Nanobody variants against tubulin-specific chaperone A

The surface covered by the binder lay along the helices of tubulin-specific chaperone A from seed plants (Spermatophyta). It was rich in glutamates, interspersed with valine, methionine and tyrosine side chains that offered nonpolar contact, and it included some basic residues. The binder was a 122-residue nanobody (VHH).

Target sequence: MEGIMATIRNLKIKTSTCKRIIKEFHSYEKEVEREAAKTADMKEKGADPYDLKQQENVLAESRMMIPDCRKRLEASLADLKGTLAELEESNQKEGPEIEDARSTTAEVDNFFQTTEG

Starting binder sequence: DVQLVESGGGLVQPGGSLRLSCAASGRTDGTSTMGWFRQAPGKEREFIGAIRWSIGFTYYALSEKGRFTISRDNSKNTLYLQMNSLRPEDTAVYYCAAALGRFYSAEEADYWGQGTLVTVSS

Predicted structure:
């Protein structure tokens, strides 16, 4: 009982973590789109070379956040799956926390399939 | 979720220097960027600059002339603003802000401190 309750609490935390990283990834995607558009506009308008260089550095940094975020999500998903498997081995197969974890697992799996490229 | 507390404001003579601090606490997993704004009397909040926390990347308002430097101490969850060569025009309330992503305007920030007053006067 005590160990199962602790594992369910951990499951909730790991589920929440995966959800937050997905949200973070989408925020970085929007950021990259915005900064890329700004960079292209600056080039078209012949912006000051110093300003353009600073903007190019901003865009490059934004792009680096994408693979970092994917790596963190991969680790978090593996951790979530491990905790879910632990509960299934303990014959804990149902409940709102477990259903949320399964739904989140499916969401993350779909995310990886649709963002590979 | 995130609580931000600024400190280090006060009265300083023109030409002087001042370092502001912003201590962050609470759940910070929903933020990746912290930065500084200021608001002079009768004016809107003005973006100064920000730092991407995990990698230490800093960026500044295009109008910034390099007198201000942003840095962090990750072990203390603290953001800094080093202000040099201060002028009376720098008199303002300085605000710490945080958001999930990059920001350049007050509307893009998700969390705010209460501000610290900096007065530059002889």
């Amino acid at each position: 009982m005590e160990g199962i309750m602790a594992t369910i609490r951990n499951l909730k935390i790991k589920t929440s973590t995966c959800k937050r990283i997905i949200k973070e990834f989408h925020s970085y995607e929007k950021e990259v789109e915005r900064e890329a558009a700004k960079t292209a506009d600056m080039k078209e308008k012949g912006a000051d070379p110093y300003d353009l260089k600073q903007q190019e550095n901003v865009l490059a940094e934004s792009r680096m956040m994408i693979p970092d975020c994917r790596k963190r999500l991969e680790a978090s998903l593996a951790d979530l799956k491990g905790t879910l498997a632990e509960l299934e081995e303990s014959n804990q197969k149902e409940g709102p926390e477990i259903e949320d974890a399964r739904s989140t697992t499916a969401e993350v799996d779909n995310f990886f399939q649709t963002t590979e490229g | 979720d995130v609580q931000l507390v600024e400190s280090g404001g006060g009265l300083v003579q023109p030409g002087g220097s001042l370092r502001l601090s912003c201590a962050a606490s609470g759940r910070t997993d929903g933020t990746s960027t912290m930065g500084w704004f200021r608001q002079a009397p009768g004016k809107e909040r003005e973006f100064i600059g920000a730092i991407r926390w995990s990698i230490g990347f800093t960026y500044y308002a295009l109008s910034e002339k390099g007198r201000f430097t942003i840095s962090r101490d990750n072990s203390k969850n603290t953001l800094y603003l080093q202000m040099n060569s201060l002028r009376p025009e720098d008199t303002a309330v300085y605000y710490c802000a945080a958001a999930l992503g990059r920001f350049y305007s007050a509307e893009e920030a998700d969390y705010w401190g209460q501000g610290t007053l900096v007065t530059v006067s002889s």

Numbering ran sequentially along each chain and followed no antibody scheme. All structures and binding effects described here, however plausible, were computed and not measured.

In the starting model, the nanobody used all three of its binding loops. CDR1 lay by target Arg20 and Tyr28, CDR2 gathered around target Glu61, and CDR3 reached target residues that included Lys23, Glu31, Glu35 and Val58. Each step made one edit to the best binder so far, called the incumbent.

Step 1. The p.Leu100Phe variant showed reduced predicted binding to the target. In the incumbent, Leu100 of CDR3 rested against target Lys23 and Glu24, whose side chains have nonpolar stems beneath their charged tips. The variant could not be placed reliably, so its contacts were unknown. A rigid aromatic ring may have fitted those stems less well than the smaller leucine, which was retained.

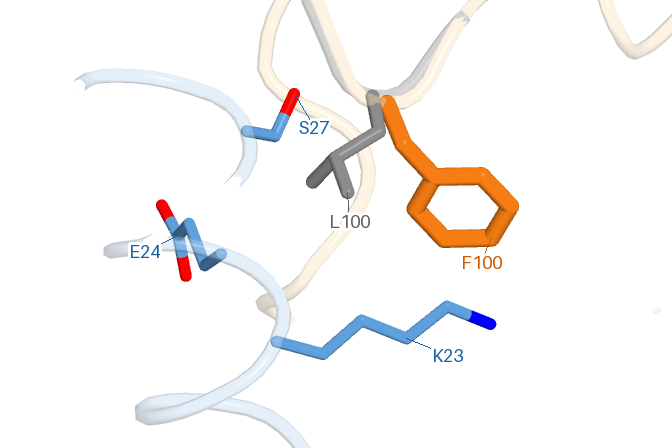
Binder edit p.Leu100Phe laid onto the earlier design's pose, with the old side chain in gray, the new one in orange, and target Lys23, Glu24 and Ser27 in blue. Each close-up shows one of several predicted models, with close polar atoms joined by dashes; the text goes by what most predictions agree on, which may be fewer bonds.

Step 2. Under p.Arg52His, modelled binding to the target was far worse. Arg52 of CDR2 had formed salt bridges with target Glu31 and Glu61 while lying against Glu61 and Met65. The variant yielded no dependable arrangement. Histidine is shorter and mostly uncharged at neutral pH, so it probably could not span the two carboxylates. The edit was dropped.

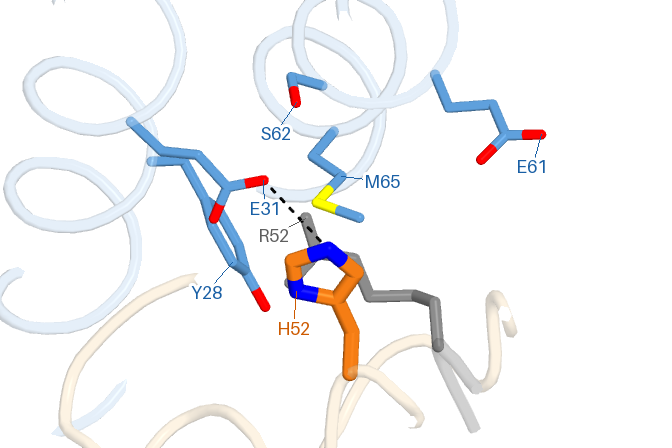
Binder edit p.Arg52His, with target Tyr28, Glu31, Glu61, Ser62 and Met65.

Step 3. The p.Arg27Glu change seemed to help predicted binding. Arg27 of CDR1 had held its positive charge close to target Arg20, whereas the new glutamate made no lasting contact with the target. The likely benefit was therefore relief of repulsion. Elsewhere, binder Leu62 came to rest on target Asp51, and binder Ser32 lost its hydrogen bond to target Tyr28. This variant became the incumbent, and Glu27 was carried forward.

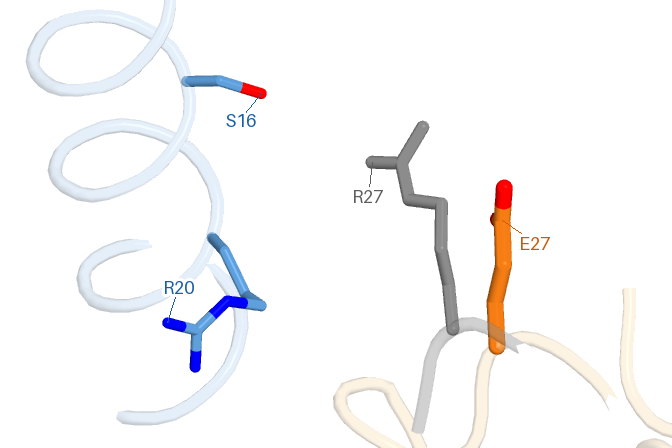
Binder edit p.Arg27Glu, with target Ser16 and Arg20.

Step 4. Summary for p.Phe57Lys: a large predicted setback. Phe57 of CDR2 had lain across target Asn57, Val58 and Glu61, and no trustworthy pose emerged with lysine in its place. Although a positive charge might seem suited to the nearby glutamate, a narrow, flexible chain presumably could not replace the ring's broad nonpolar face. The incumbent stood.

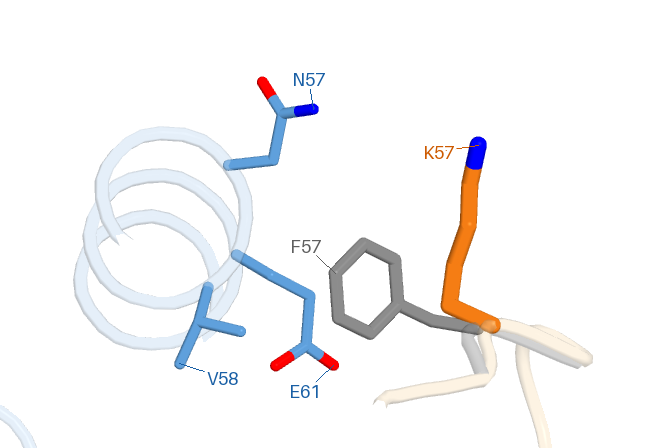
Binder edit p.Phe57Lys laid onto the earlier design's pose, with target Asn57, Val58 and Glu61.

Step 5. Carrying p.Tyr104His, the binder was greatly impaired in computed binding relative to the incumbent. Tyr104 of CDR3 had both pressed against target Glu35 and hydrogen-bonded to it. The variant's placement was uncertain. Histidine can also donate a hydrogen bond, but its smaller ring may have fallen short of the carboxylate that the tyrosine reached. Tyrosine was kept.

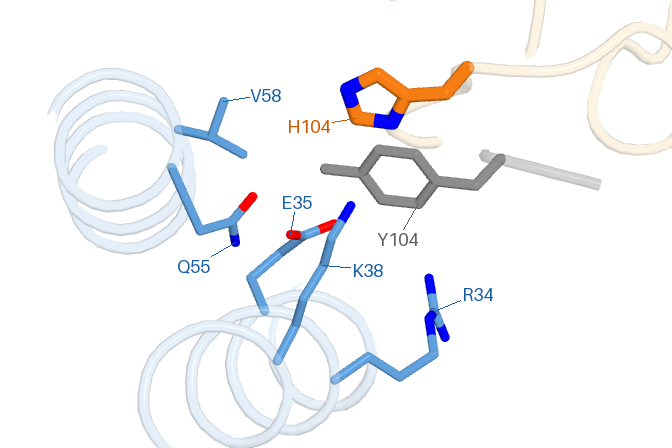
Binder edit p.Tyr104His, with target Arg34, Glu35, Lys38, Gln55 and Val58.

Step 6. When p.Phe103Val was introduced, the complex with the target was predicted to be much weaker. Phe103 of CDR3 had made no consistent contact with the target, and the variant had no reliable pose, so contacts did not explain the result. One possibility was that the ring supported the loop shape that presented its neighbours, binder Arg102 and Tyr104. The edit was discarded.

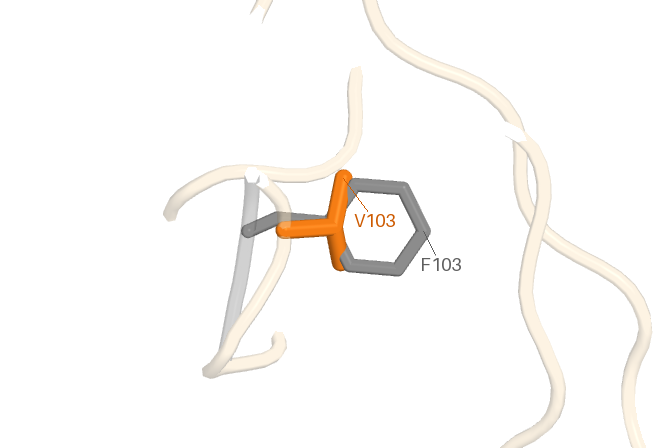
Binder edit p.Phe103Val laid onto the earlier design's pose, with no target residue near enough to be drawn.

Step 7. The p.Arg52Lys variant showed sharply reduced binding in the prediction and was set aside. Lysine preserved the positive charge that had paired with target Glu31 and Glu61, yet no convincing complex resulted. Charge alone thus appeared insufficient. Arginine's longer reach and flat guanidinium group, which donates hydrogen bonds in several directions, probably mattered for engaging both glutamates.

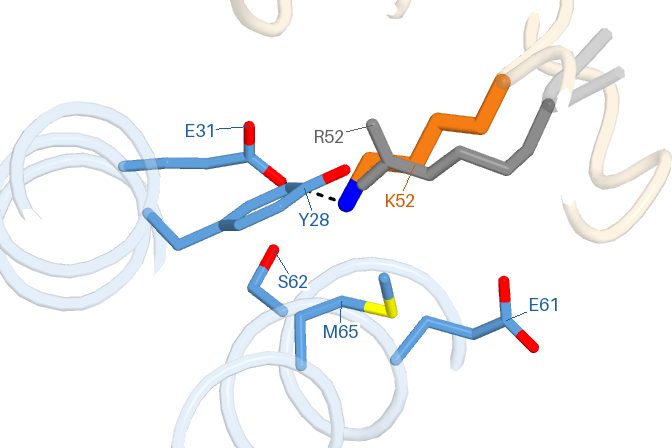
Binder edit p.Arg52Lys, with target Tyr28, Glu31, Glu61, Ser62 and Met65.

Step 8. Under p.Phe57Tyr, predicted binding was far worse. The edit added only a hydroxyl to the ring that had covered target Asn57, Val58 and Glu61, but the binder could no longer be positioned with confidence. The hydroxyl may have been crowded, or buried without a partner. Together with the lysine result, this suggested a site intolerant of polar additions, and phenylalanine stayed.

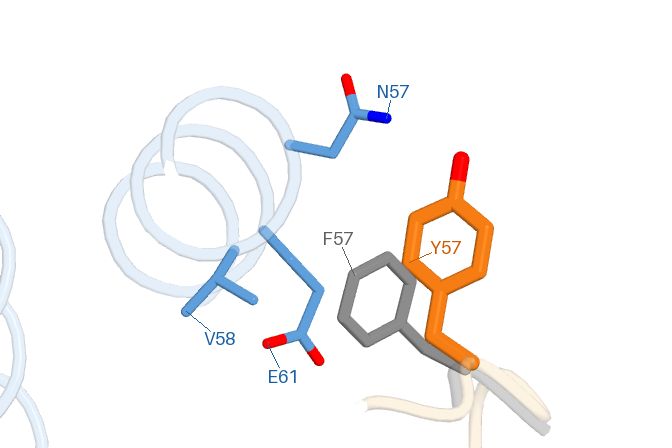
Binder edit p.Phe57Tyr laid onto the earlier design's pose, with target Asn57, Val58 and Glu61.

Step 9. The p.Phe103Lys change seemed to hurt modelled binding badly. There was no steady target contact to lose at this position and no dependable new pose to inspect, which left the cause open. Both a small hydrophobic residue and a long charged one had now fared poorly, consistent with a structural role for the ring within the nanobody. The incumbent was unchanged.

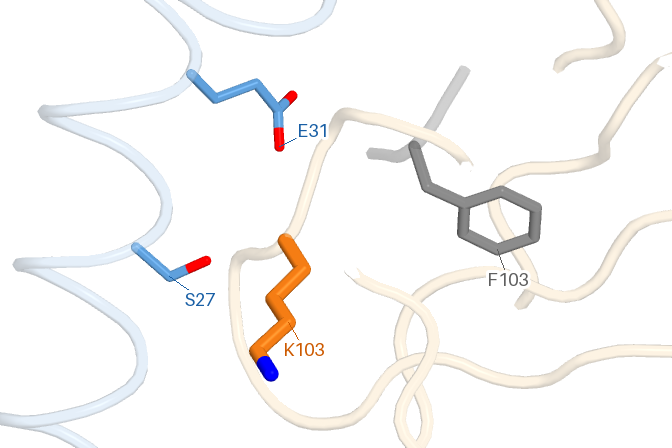
Binder edit p.Phe103Lys laid onto the earlier design's pose, with target Ser27 and Glu31.

Step 10. Summary for p.Arg52Tyr: a severe setback in computed binding. A tyrosine ring could in principle lie against target Met65, as the arginine had, but it offered no positive charge to target Glu31 and Glu61. The variant's contacts remained unresolved, and loss of the salt bridges was the most plausible cause. The edit was not kept.

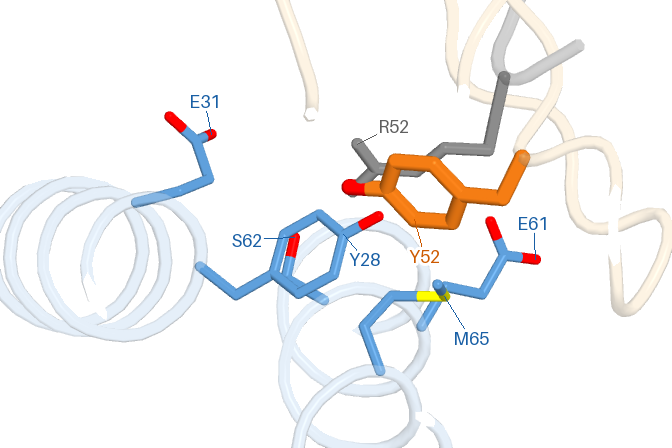
Binder edit p.Arg52Tyr, with target Tyr28, Glu31, Glu61, Ser62 and Met65.

Step 11. Carrying p.Arg52Leu, the binder was predicted to bind far less well than the incumbent, and it found no well-defined position on the target. Leucine retained nonpolar bulk but could form neither salt bridges nor side-chain hydrogen bonds with target Glu31 and Glu61. Like histidine, lysine and tyrosine, it lacked the guanidinium group that this site seemed to require. Arginine remained.

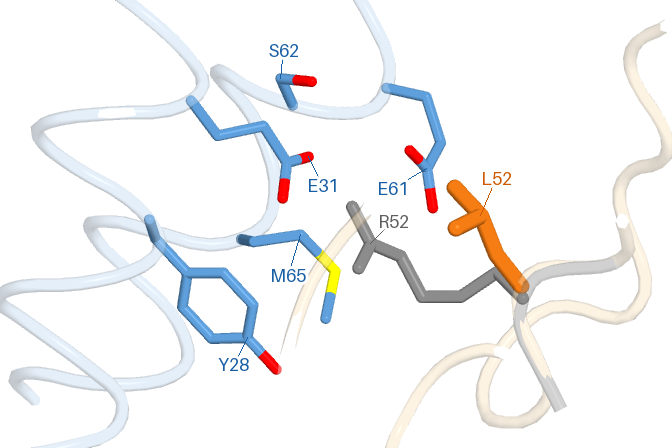
Binder edit p.Arg52Leu laid onto the earlier design's pose, with target Tyr28, Glu31, Glu61, Ser62 and Met65.

Step 12. When p.Tyr104Asp was introduced, the modelled complex was much weaker. The edit removed the side chain that had leaned on and hydrogen-bonded to target Glu35, leaving a short carboxylate in its place. No reliable pose was obtained, but lost contact area and repulsion from that glutamate were both reasonable explanations. The variant was dropped.

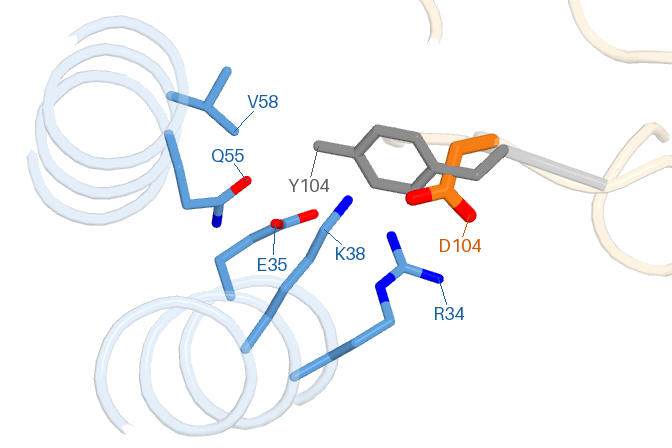
Binder edit p.Tyr104Asp laid onto the earlier design's pose, with target Arg34, Glu35, Lys38, Gln55 and Val58.

Step 13. The p.Tyr104Arg variant showed greatly reduced predicted binding, with no settled placement. Arginine might have paired with target Glu35, although target Arg34 and Lys38 were also nearby and could have repelled it. Because neutral, acidic and basic replacements had all done badly, the common cause was more likely the loss of tyrosine's particular shape and hydrogen-bonding reach. The incumbent was retained.

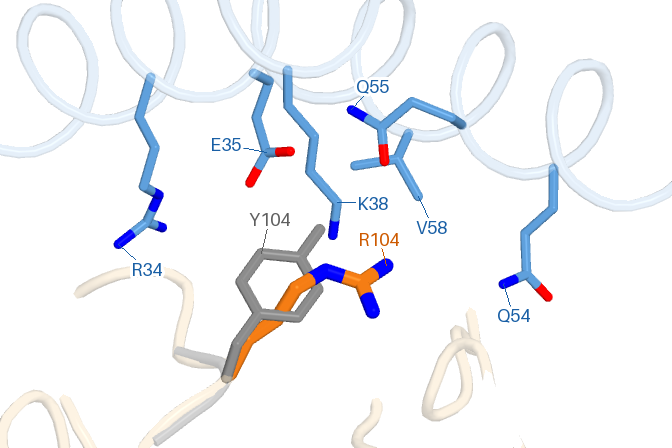
Binder edit p.Tyr104Arg laid onto the earlier design's pose, with target Arg34, Glu35, Lys38, Gln54, Gln55 and Val58.

Step 14. Under p.Ile55Phe, computed binding to the target was better. Ile55 of CDR2 had touched target Glu61, whereas the phenylalanine settled against target Met64, Met65 and Asp68. Flexible, sulfur-containing methionine side chains accommodate aromatic rings well, so the gain probably came from covering this nonpolar patch. The variant became the incumbent, carrying Phe55 alongside Glu27.

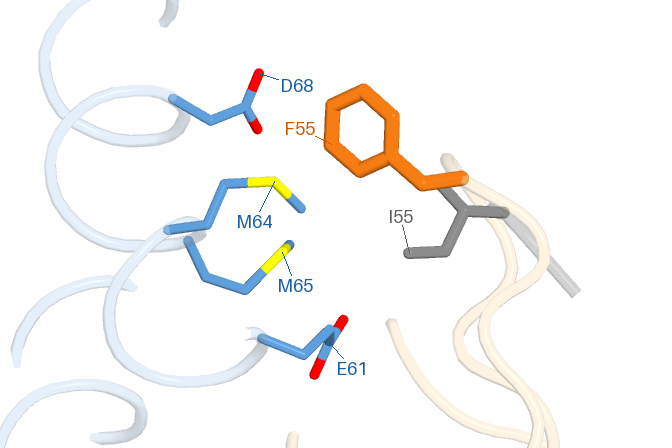
Binder edit p.Ile55Phe, with target Glu61, Met64, Met65 and Asp68.

Step 15. The p.Arg102Gly change seemed to hurt predicted binding severely. Arg102 of CDR3 had formed salt bridges with target Glu31, Glu35 and Glu61, and hydrogen bonds to target Ser62 and the backbone of Val58. It had also rested against target Glu31 and Val58, with its own backbone hydrogen-bonded to Glu31. The variant gave no credible pose. Glycine removed the whole side chain behind most of this network and may also have loosened the loop. The edit was rejected.

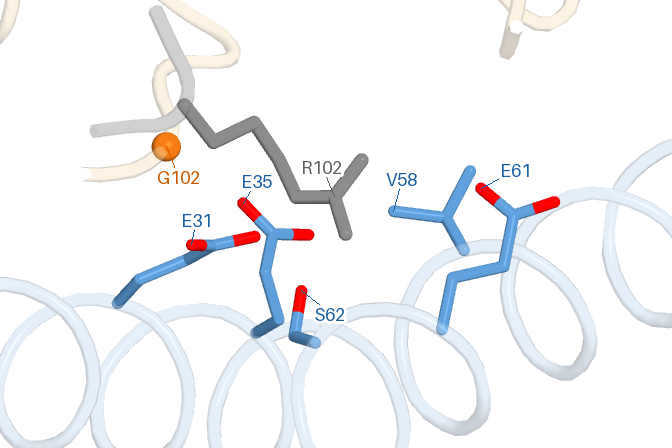
Binder edit p.Arg102Gly, with target Glu31, Glu35, Val58, Glu61 and Ser62.

Step 16. Summary for p.Arg102Asn: a predicted setback. Asparagine kept the backbone hydrogen bond and close contact with target Glu31, and its side chain hydrogen-bonded to that residue too. However, the salt bridges disappeared, as did this position's links to target Val58 and Ser62. Elsewhere, binder Tyr59 gained contact with target Gln54 and Val58, while binder Glu108 lost its salt bridge to target Arg34. The remaining hold on target Glu31 may explain why the penalty was milder than with glycine. Arginine was kept.

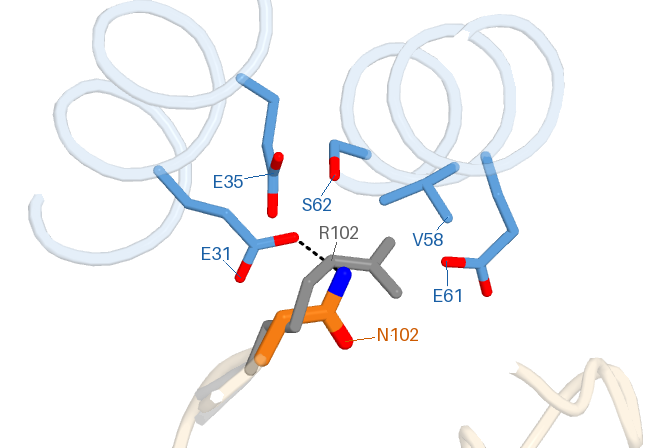
Binder edit p.Arg102Asn, with target Glu31, Glu35, Val58, Glu61 and Ser62.

Step 17. Carrying p.Ser54Arg, the binder was improved in modelled binding relative to the incumbent. Ser54 of CDR2 had only grazed target Met65. The longer arginine lay along target Met65, Asp68 and Arg72 and formed a salt bridge with Asp68. These gains apparently outweighed the nearby positive charge of target Arg72 and the loss of contact between binder Leu100 and target Glu24. The variant became the incumbent.

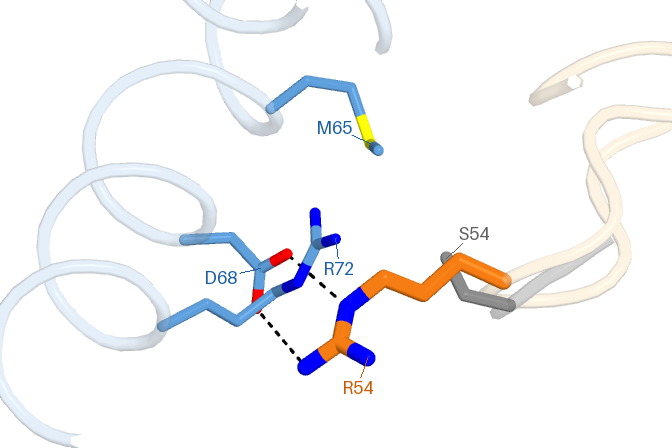
Binder edit p.Ser54Arg, with target Met65, Asp68 and Arg72.

The best design in the series combined p.Arg27Glu, p.Ser54Arg and p.Ile55Phe. It ranked far above the starting binder in predicted binding, and its interface was modelled with moderate confidence.

Final binder sequence: DVQLVESGGGLVQPGGSLRLSCAASGETDGTSTMGWFRQAPGKEREFIGAIRWRFGFTYYALSEKGRFTISRDNSKNTLYLQMNSLRPEDTAVYYCAAALGRFYSAEEADYWGQGTLVTVSS

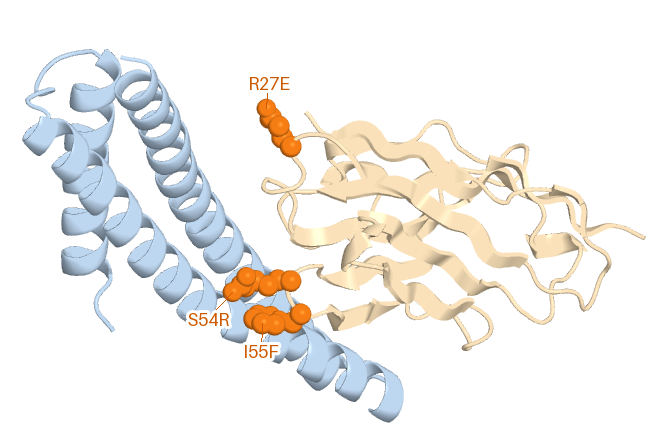
The whole final complex, with the target in pale blue, the binder in pale orange, and the side chains from p.Arg27Glu, p.Ser54Arg and p.Ile55Phe as orange spheres.

For this target, the predictions favored a binder anchored by arginines at positions 52 and 102. Both engaged target Glu31 and Glu61, and the latter also reached Glu35. Around this charged core they favored particular aromatic residues: binder Phe57 over target Asn57, Val58 and Glu61, binder Tyr104 hydrogen-bonded to target Glu35, and binder Phe103, possibly as support for the loop. CDR2 did better with larger side chains at positions 54 and 55, namely an arginine paired with target Asp68 and a phenylalanine on target Met64 and Met65.

The predictions disfavored a positive charge at binder position 27, beside target Arg20, and preferred leucine to a bulkier ring at binder position 100. They also argued against shortening the anchoring arginines or assuming that a similar residue would serve in the core, since even lysine for binder Arg52 and tyrosine for binder Phe57 carried large predicted costs.